The target is the bacterial UPF0235 protein HRU87_02945: MRLKVRVKPGSKSGDRVVPGAEYLDVFLREKPVDGKANEALVRILAGYFDVPRESVRIVTGASARIKTVEIEKPAEAG

The starting binder is an antibody Fv: VH: QVQLVQSGAEVKKPGASVKVSCKAFGYTFTNQYIHWVRQAPGQGLEWVGWIYVIYGETNYAQKFQGRVTMTRDTSISTAYMELSRLRSDDTAVYYCARFAPLDLALDIWGQGTMVTVSS VL: DIQMTQSPSSVSASVGDRVTIACRASESISLNLNWYQQRPGKAPQLLIYAASSLQSGVPSRFSGSGSGTDFTLTINSLQPEDFATYYCQQSNLVTSTFGGGTKLEIK

Predicted complex (target, then binder):
């Protein structure tokens, strides 16, 4: 799965995922400094999609508010 | 073991409201959406809307805006759908179903709740 | 609004036949199409998600294909338990739309 994500950092209401027609809006507490917002984004999306962190990859826009993210379904065990 | 169990059949008069419950077993309720889908007798499936359980956020099909309210109680793993100002064409089986965001699909369905609106 | 057009509305076939059911979207939905089976008096059950991915426990005689606007469900060797109504569904994180259904009758 590949999707466009719009990051809204510094959220005072906490972490939140809001789907929209064009973007998945992700509110996160972290400030957009030193890659902390990107680390939080990966953690939040892993929780939202119920996948390991390794399944979540920022493909483009690592330094932008609008990012392309790829979510890989983990292989079935056994 | 993973299942959704819905409340029993309801008979209502036009103008009344109905509230259907949907209790989840065997999975983590909070990270999932619950969709509601109805089916009038002899007819197809019609999407009513969803609730995102962790935040209680909702999205309703335009046809139901202003008449439907979806809620949840996470302490008892239960979602609710309330439909107000009932009319005879609201007679249907109402299903709840689990939606997993990764699959974009309704993978577990409740047994359905028949709501009959008699004129 | 995305409209889903499903055809045929009904089909009669014999055990062992290959049956094909079509679903068309009013605009491109990429691979965001699911198929459900509903037996009489029962809740629907997911057969196929993401156009072609079989749900766990679904027999391999079921297959899905297509992308964009045109999608197909195929049953390669029809069995008596396949008597049901089949629905396609466009689904994304925001909204959902079902096709009108195809009733499969076994001769």
């Amino acid at each position: 799965m590949r999707l466009k994500v719009r990051v809204k950092p510094g959220s005072k209401s906490g972490d939140r995922v809001v789907p929209g027609a064009e973007y998945l809006d992700v509110f996160l507490r972290e400030k957009p400094v030193d890659g902390k917002a990107n680390e939080a984004l990966v953690r939040i999306l892993a929780g939202y999609f119920d996948v390991p962190r390794e399944s979540v990859r920022i493909v483009t826009g690592a330094s932008a508010r609008i990012k392309t993210v790829e979510i890989e379904k983990p292989a079935e065990a056994g | 073991q993973v299942q959704l169990v819905q409340s029993g059949a309801e008979v209502k008069k036009p103008g009344a409201s109905v509230k259907v419950s949907c209790k989840a077993f065997g999975y983590t309720f909070t990270n999932q959406y619950i969709h509601w889908v109805r089916q009038a007798p002899g007819q197809g499936l019609e999407w009513v809307g969803w609730i995102y359980v962790i935040y209680g956020e909702t999205n309703y099909a335009q046809k139901f805006q202003g008449r439907v309210t979806m809620t949840r109680d996470t302490s008892i793993s239960t979602a609710y759908m309330e439909l107000s100002r009932l009319r005879s064409d609201d007679t249907a089986v109402y299903y709840c179903a689990r939606f997993a965001p990764l699959d974009l699909a309704l993978d577990i369905w409740g047994q359905g709740t028949m709501v009959t609106v008699s004129s | 609004d995305i409209q889903m057009t499903q055809s045929p509305s009904s089909v009669s076939a014999s055990v062992g036949d290959r049956v094909t059911i079509a679903c068309r979207a009013s605009e491109s939905i990429s691979l965001n199409l699911n198929w459900y089976q509903q037996r009489p008096g029962k809740a629907p059950q997911l057969l196929i998600y993401a156009a072609s991915s079989l749900q766990s426990g679904v027999p391999s005689r079921f297959s899905g294909s297509g992308s964009g606007t045109d999608f197909t469900l195929t049953i390669n060797s029809l069995q008596p338990e396949d008597f049901a109504t089949y629905y396609c569904q466009q689904s994304n994180l925001v909204t959902s739309t079902f096709g009108g259904g195809t009733k499969l009758e076994i001769k």

Numbering runs sequentially along each chain, and binder residues are marked heavy or light. All structures and binding effects here are model predictions, so experiments might show something different.

The site centers on target Y48 and F49, aromatic neighbors on a helix. Heavy Y33, Y52, P101 and L102 gather around them, while light L93 and V94 cover target P19. Charges border this largely nonpolar patch: target R16 pairs with heavy E57, and target K73 with heavy D103.

## Heavy Y55E/L104S

Heavy Y55 in CDR-H2 hydrogen-bonds to the backbone of target D15 and leans on R16, while heavy L104 in CDR-H3 touches target M1. What happens when Y55E/L104S makes both more polar?

The variant is predicted to destabilize the complex greatly, and no reliable pose emerges. Glutamate could in principle pair with target R16, but the lost packing and hydrogen bond may matter more.

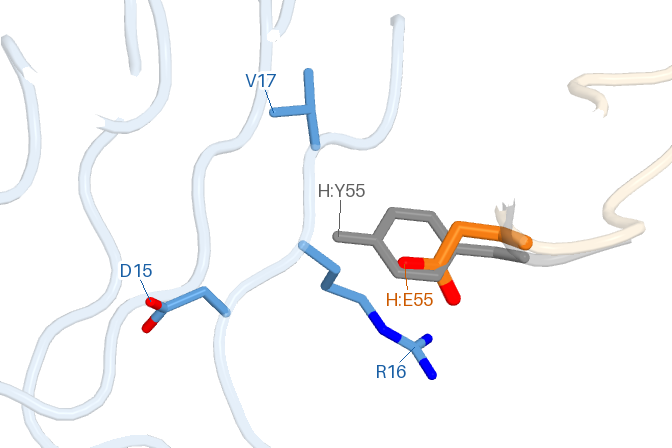
Heavy Y55E beside target D15, R16 and V17, with the old side chain gray, the new one orange and target residues blue. Here and below, any dashes link polar atoms that lie close in one sampled model; the discussion ignores those that don't recur across predictions.

## Heavy P101F, light V94L

Heavy P101 in CDR-H3 sits against target Y48 and F49, and light V94 in CDR-L3 against target P19 and G20. Is there room for the larger side chains of heavy P101F/light V94L?

Strong destabilization is predicted, with no dependable placement of the antibody. One of the new side chains may crowd the site, though this pair alone cannot say which.

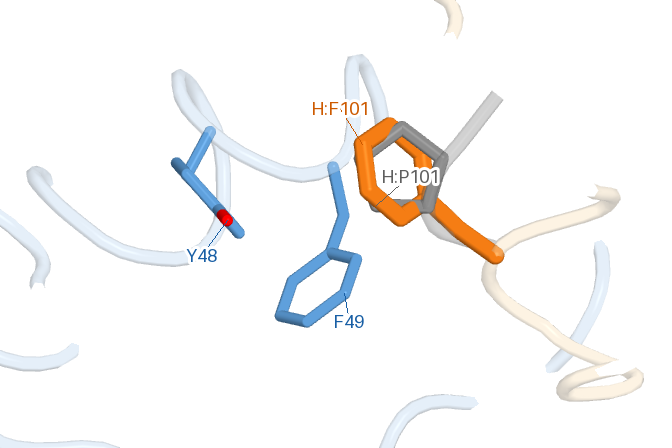
Heavy P101F with target Y48 and F49.

## Heavy Q32R, light V94L

Heavy Q32 in CDR-H1 has no lasting contact with the target, whereas light V94 meets target P19 and G20. How does heavy Q32R/light V94L fare?

It is predicted to stabilize the complex and becomes the current lead, carrying both mutations forward. Heavy R32 forms a salt bridge with target D50, and light L94 extends its packing to target A21. Either could supply the gain. Since leucine fits here, heavy P101F was probably the trouble in the previous variant.

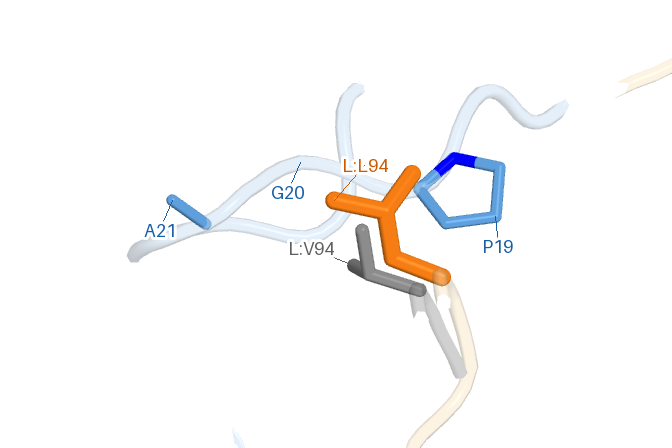
Light V94L with target P19, G20 and A21.

## Heavy N31F/Y33L

In CDR-H1, heavy N31 grazes target Y48, and heavy Y33 both packs against it and hydrogen-bonds to it. What does N31F/Y33L do?

Predicted stability is essentially unchanged, so the current lead stays. Heavy L33 still packs against target Y48, and heavy F31 meets target D50. Heavy Y55 gains packing with target D15 and light L93 with target F49, while heavy E57 loses its packing with target R16. The new contacts may offset the missing hydrogen bond.

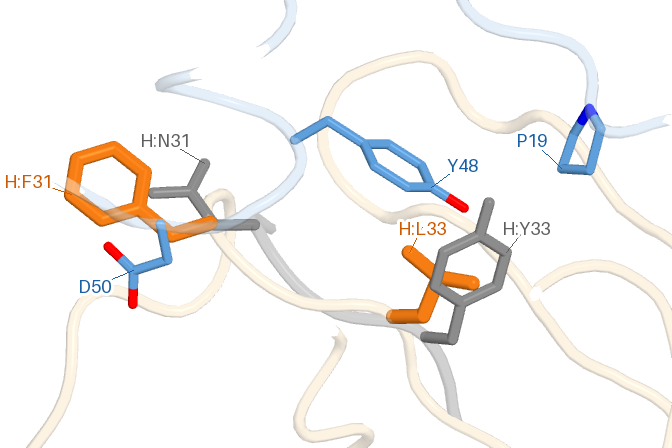
Heavy N31F/Y33L with target P19, Y48 and D50.

## Heavy W50Y/Y52L

In CDR-H2, heavy W50 brushes target P19 and heavy Y52 rests on target Y48. What if W50Y/Y52L shrinks both?

The complex is predicted to be much less stable, and its arrangement is uncertain. These rings may support the surrounding loops as well as touch the target, but their effects cannot be separated here.

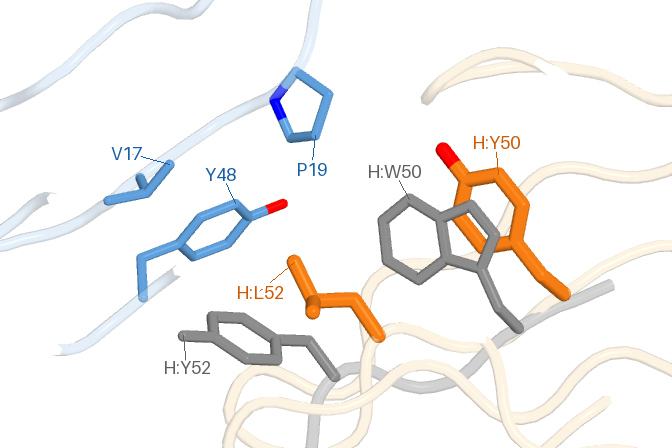
Heavy W50Y/Y52L with target V17, P19 and Y48.

## Heavy Y33D/Y55V

Heavy Y33 hydrogen-bonds to target Y48, and heavy Y55 engages target D15 and R16. How does the interface respond to Y33D/Y55V?

This pair is predicted to destabilize the complex severely, leaving no trustworthy pose. Burying aspartate beside an aromatic ring could be costly, and valine has no hydroxyl to offer the target backbone.

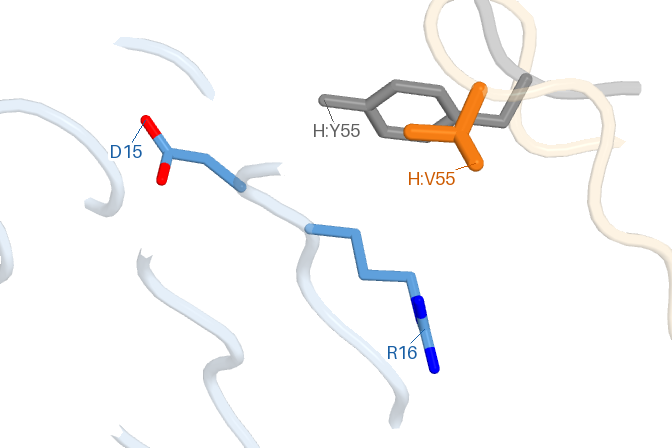
Heavy Y55V with target D15 and R16.

## Light Y49I/L94K

Light Y49, a framework residue, hydrogen-bonds to target K73, while light L94 lies along target P19, G20 and A21. What should we expect from Y49I/L94K?

The mutations are predicted to destabilize the complex. Light I49 makes no persistent contact, and light K94 only skims target P19 and G20. Isoleucine cannot replace the hydrogen bond, and lysine's charge probably suits this uncharged stretch poorly.

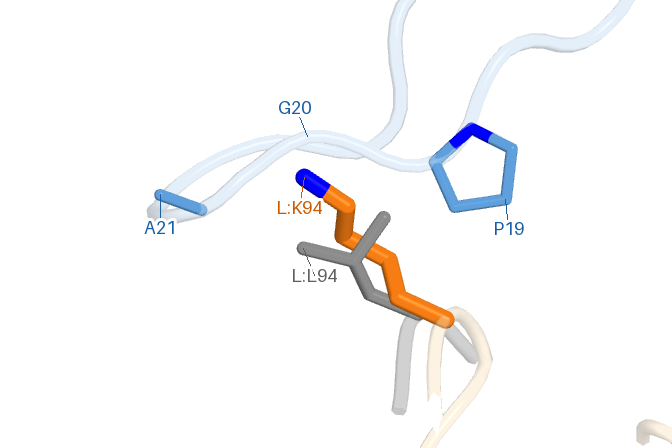
Light L94K with target P19, G20 and A21.

## Heavy Y33I/P101I

Heavy Y33 and P101 both touch target Y48, and the proline also meets target F49. What comes of placing isoleucine at each, in Y33I/P101I?

Destabilization is the prediction. Heavy I101 keeps both aromatic contacts, but heavy I33 hardly reaches target Y48, and heavy Y55 loses its hydrogen bond to target D15 and its packing with R16. These losses in another loop suggest that the antibody sits differently.

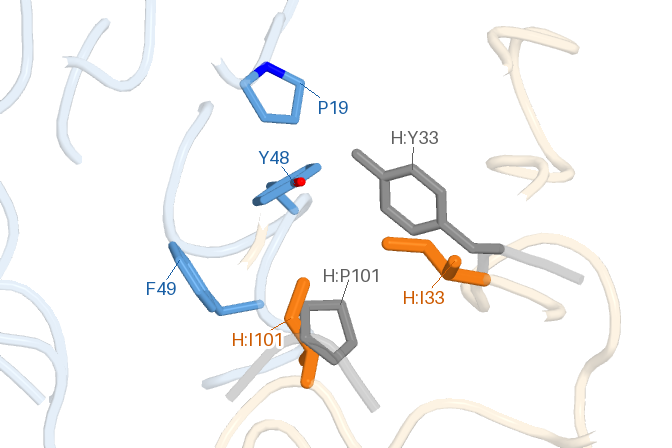
Heavy Y33I/P101I with target P19, Y48 and F49.

## Heavy Y33A, light L93W

Heavy Y33 engages target Y48, and light L93 in CDR-L3 spans target P19 and Y48. What if heavy Y33A/light L93W shifts bulk from one chain to the other?

The exchange is predicted to destabilize the complex. Light W93 reaches target M1, L3, P19 and F49, but neither mutated residue holds target Y48. Heavy R32 and Y55 gain packing with target D50 and D15, while heavy E57 and L104 lose theirs with target R16 and M1. A wider reach apparently does not repay these losses.

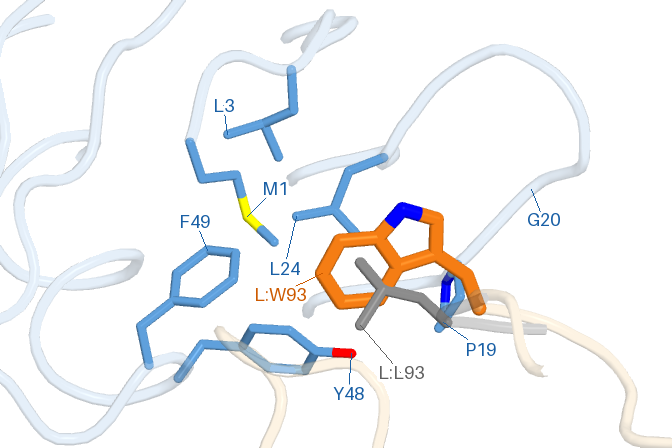
Light L93W with target M1, L3, P19, Y48 and F49.

## Heavy N31W/Y52I

Heavy N31 makes glancing contact with target Y48, and heavy Y52 packs against it. Where does N31W/Y52I leave the complex?

It is predicted to be greatly destabilized, with no clear pose to inspect. Tryptophan may be too bulky, or isoleucine may fit poorly among its present neighbors.

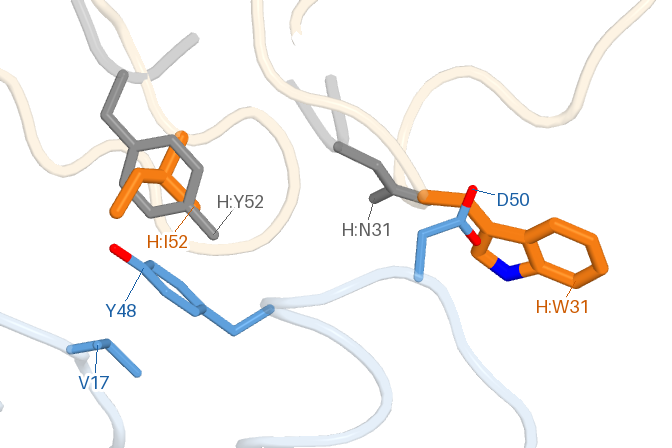
Heavy N31W/Y52I with target V17, Y48 and D50.

## Heavy L102V/D103Q

In CDR-H3, heavy L102 nestles among target M1, F49, I71 and K73, and heavy D103 forms a salt bridge with that lysine. How much does L102V/D103Q matter?

The predicted result is a large destabilization, and the binding geometry is unresolved. Valine probably fills the nonpolar space less fully, while glutamine removes the charge that complements target K73.

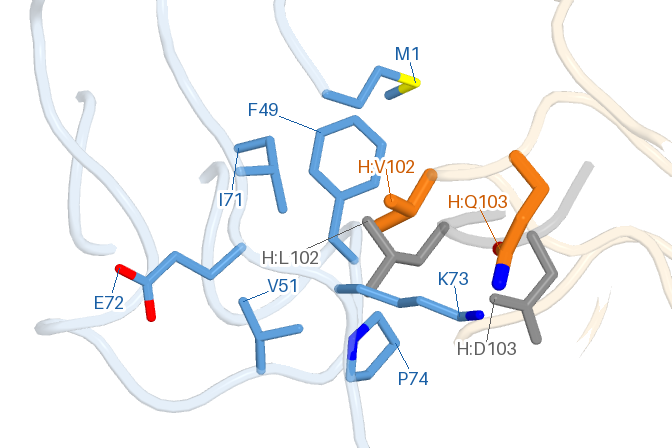
Heavy L102V/D103Q with target M1, F49, I71 and K73.

## Heavy Y33F, light L93N

Heavy Y33 offers target Y48 a ring and a hydrogen bond, while light L93 touches target P19 and Y48. What follows from heavy Y33F/light L93N?

Together they are predicted to destabilize the complex sharply, and no convincing pose appears. The hydroxyl was dispensable in heavy N31F/Y33L, so suspicion falls on the polar asparagine facing a nonpolar surface, although it is not tested alone.

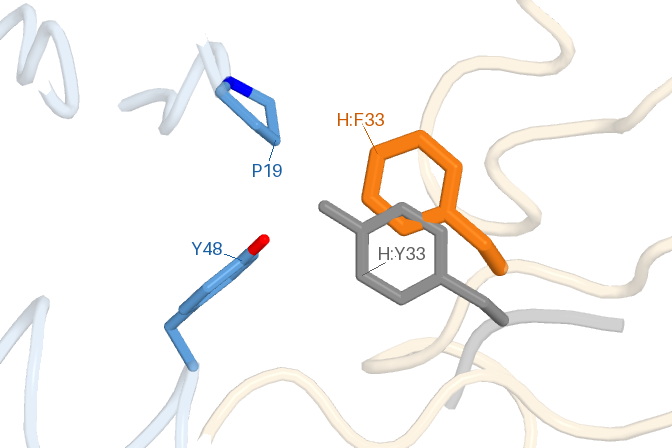
Heavy Y33F with target P19 and Y48.

## Heavy Y52F, light L93I

Heavy Y52 and light L93 both lie against target Y48, the leucine also touching target P19. What do the conservative mutations heavy Y52F/light L93I bring?

They are predicted to destabilize the complex greatly. Without a reliable pose, contacts cannot explain why, though isoleucine's branching or the lost hydroxyl might disturb the fit.

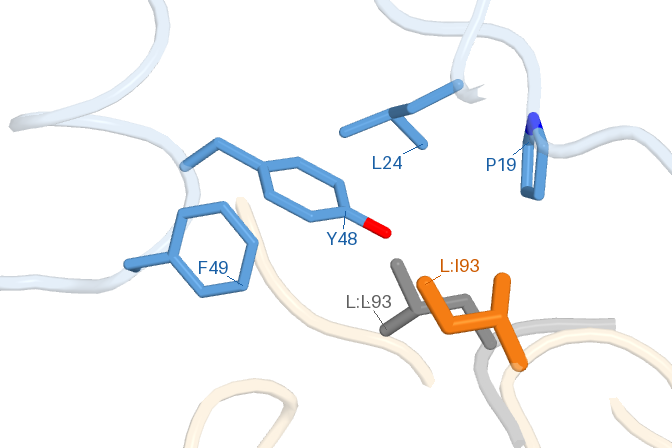
Light L93I with target P19, L24, Y48 and F49.

## Heavy R32L/E57I

Heavy R32 forms a salt bridge with target D50, as heavy E57 in CDR-H2 does with target R16. What happens when R32L/E57I removes both charges?

The complex is predicted to be about as stable as before, and the current lead is kept. Heavy L32 has no regular partner, and heavy I57 just brushes target V17 and V18. These bridges may contribute little because water competes for exposed charges. That hints, without proof, that light V94L supplied the earlier gain.

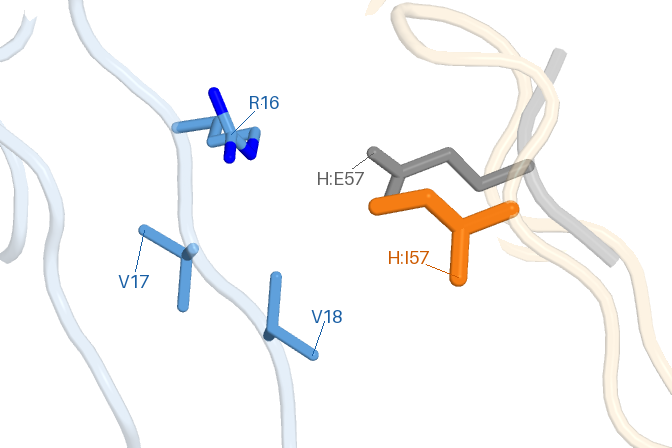
Heavy E57I with target R16, V17 and V18.

## Heavy R32Q/Y52L

Heavy R32 pairs with target D50, and heavy Y52 presses on target Y48. What if R32Q/Y52L restores the original glutamine and trades the ring for leucine?

A large loss of stability is predicted, with no settled pose. Since heavy R32 could be replaced in the previous variant, heavy Y52L is the likelier cause, consistent with its result alongside W50Y.

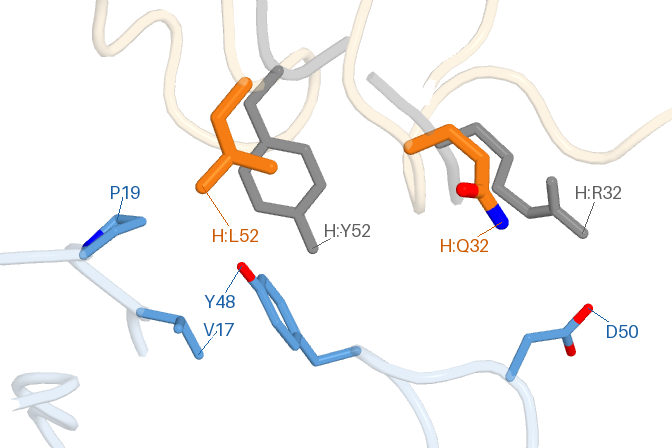
Heavy R32Q/Y52L with target V17, P19, Y48 and D50.

## Heavy Y33P/Y52I

Heavy Y33 and Y52 both pack against target Y48, the former adding a hydrogen bond. What happens when Y33P/Y52I replaces both rings at once?

The variant is predicted to stabilize the complex greatly and becomes the current lead. Heavy P33 scarcely touches target Y48, while heavy I52 packs against both target P19 and Y48. Heavy N31 now meets target D50, heavy Y55 trades its backbone hydrogen bond for packing with target D15 and V17, and heavy E57 lets go of target R16.

Heavy Y52I fared badly alongside N31W, so context appears decisive. Every earlier replacement of heavy Y52 kept heavy Y33, and the compact proline may let isoleucine and the neighboring loops settle closer. Neither mutation can take the credit alone.

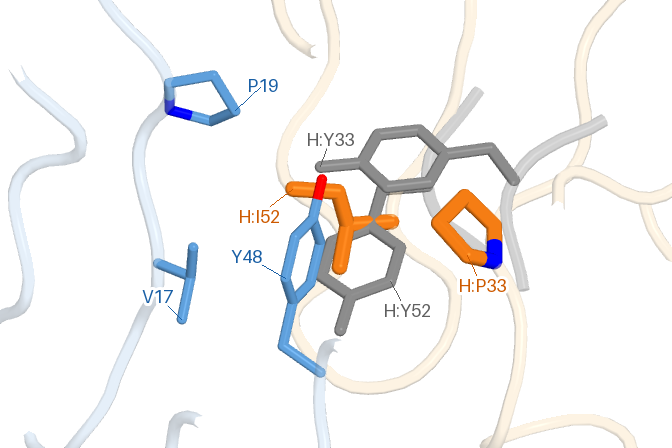
Heavy Y33P/Y52I with target V17, P19 and Y48.

## What this target wants

The best design overall carries heavy Q32R/Y33P/Y52I and light V94L, and is predicted to form a far more stable complex than the starting antibody: VH: QVQLVQSGAEVKKPGASVKVSCKAFGYTFTNRPIHWVRQAPGQGLEWVGWIIVIYGETNYAQKFQGRVTMTRDTSISTAYMELSRLRSDDTAVYYCARFAPLDLALDIWGQGTMVTVSS VL: DIQMTQSPSSVSASVGDRVTIACRASESISLNLNWYQQRPGKAPQLLIYAASSLQSGVPSRFSGSGSGTDFTLTINSLQPEDFATYYCQQSNLLTSTFGGGTKLEIK

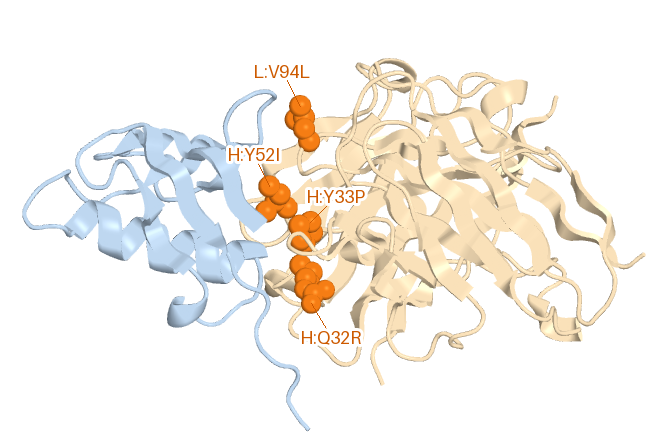
The whole final complex, with the target pale blue, the binder pale orange and side chains that differ from the start as orange spheres.

The predictions favor closely fitted nonpolar side chains over target P19, Y48 and F49. Heavy I52, paired with heavy P33, covers this patch together with heavy P101, heavy L102 and light L93. Leucine at light 94 suits target P19 through A21, while heavy W50, Y55 and L104 extend the packing to target P19, D15 through V17, and M1, respectively.

Among polar contacts, they favor keeping an acid at heavy 103 and a hydrogen-bonding tyrosine at light 49 for target K73, although each is changed only alongside another residue. The salt bridges to target R16 and D50 appear more negotiable.

The predictions disfavor variants with large aromatics at heavy 101 or light 93, charged or polar replacements facing the nonpolar patch, or a replacement of heavy Y52 that leaves heavy Y33 in place. Around target Y48, they favor choosing neighboring side chains together.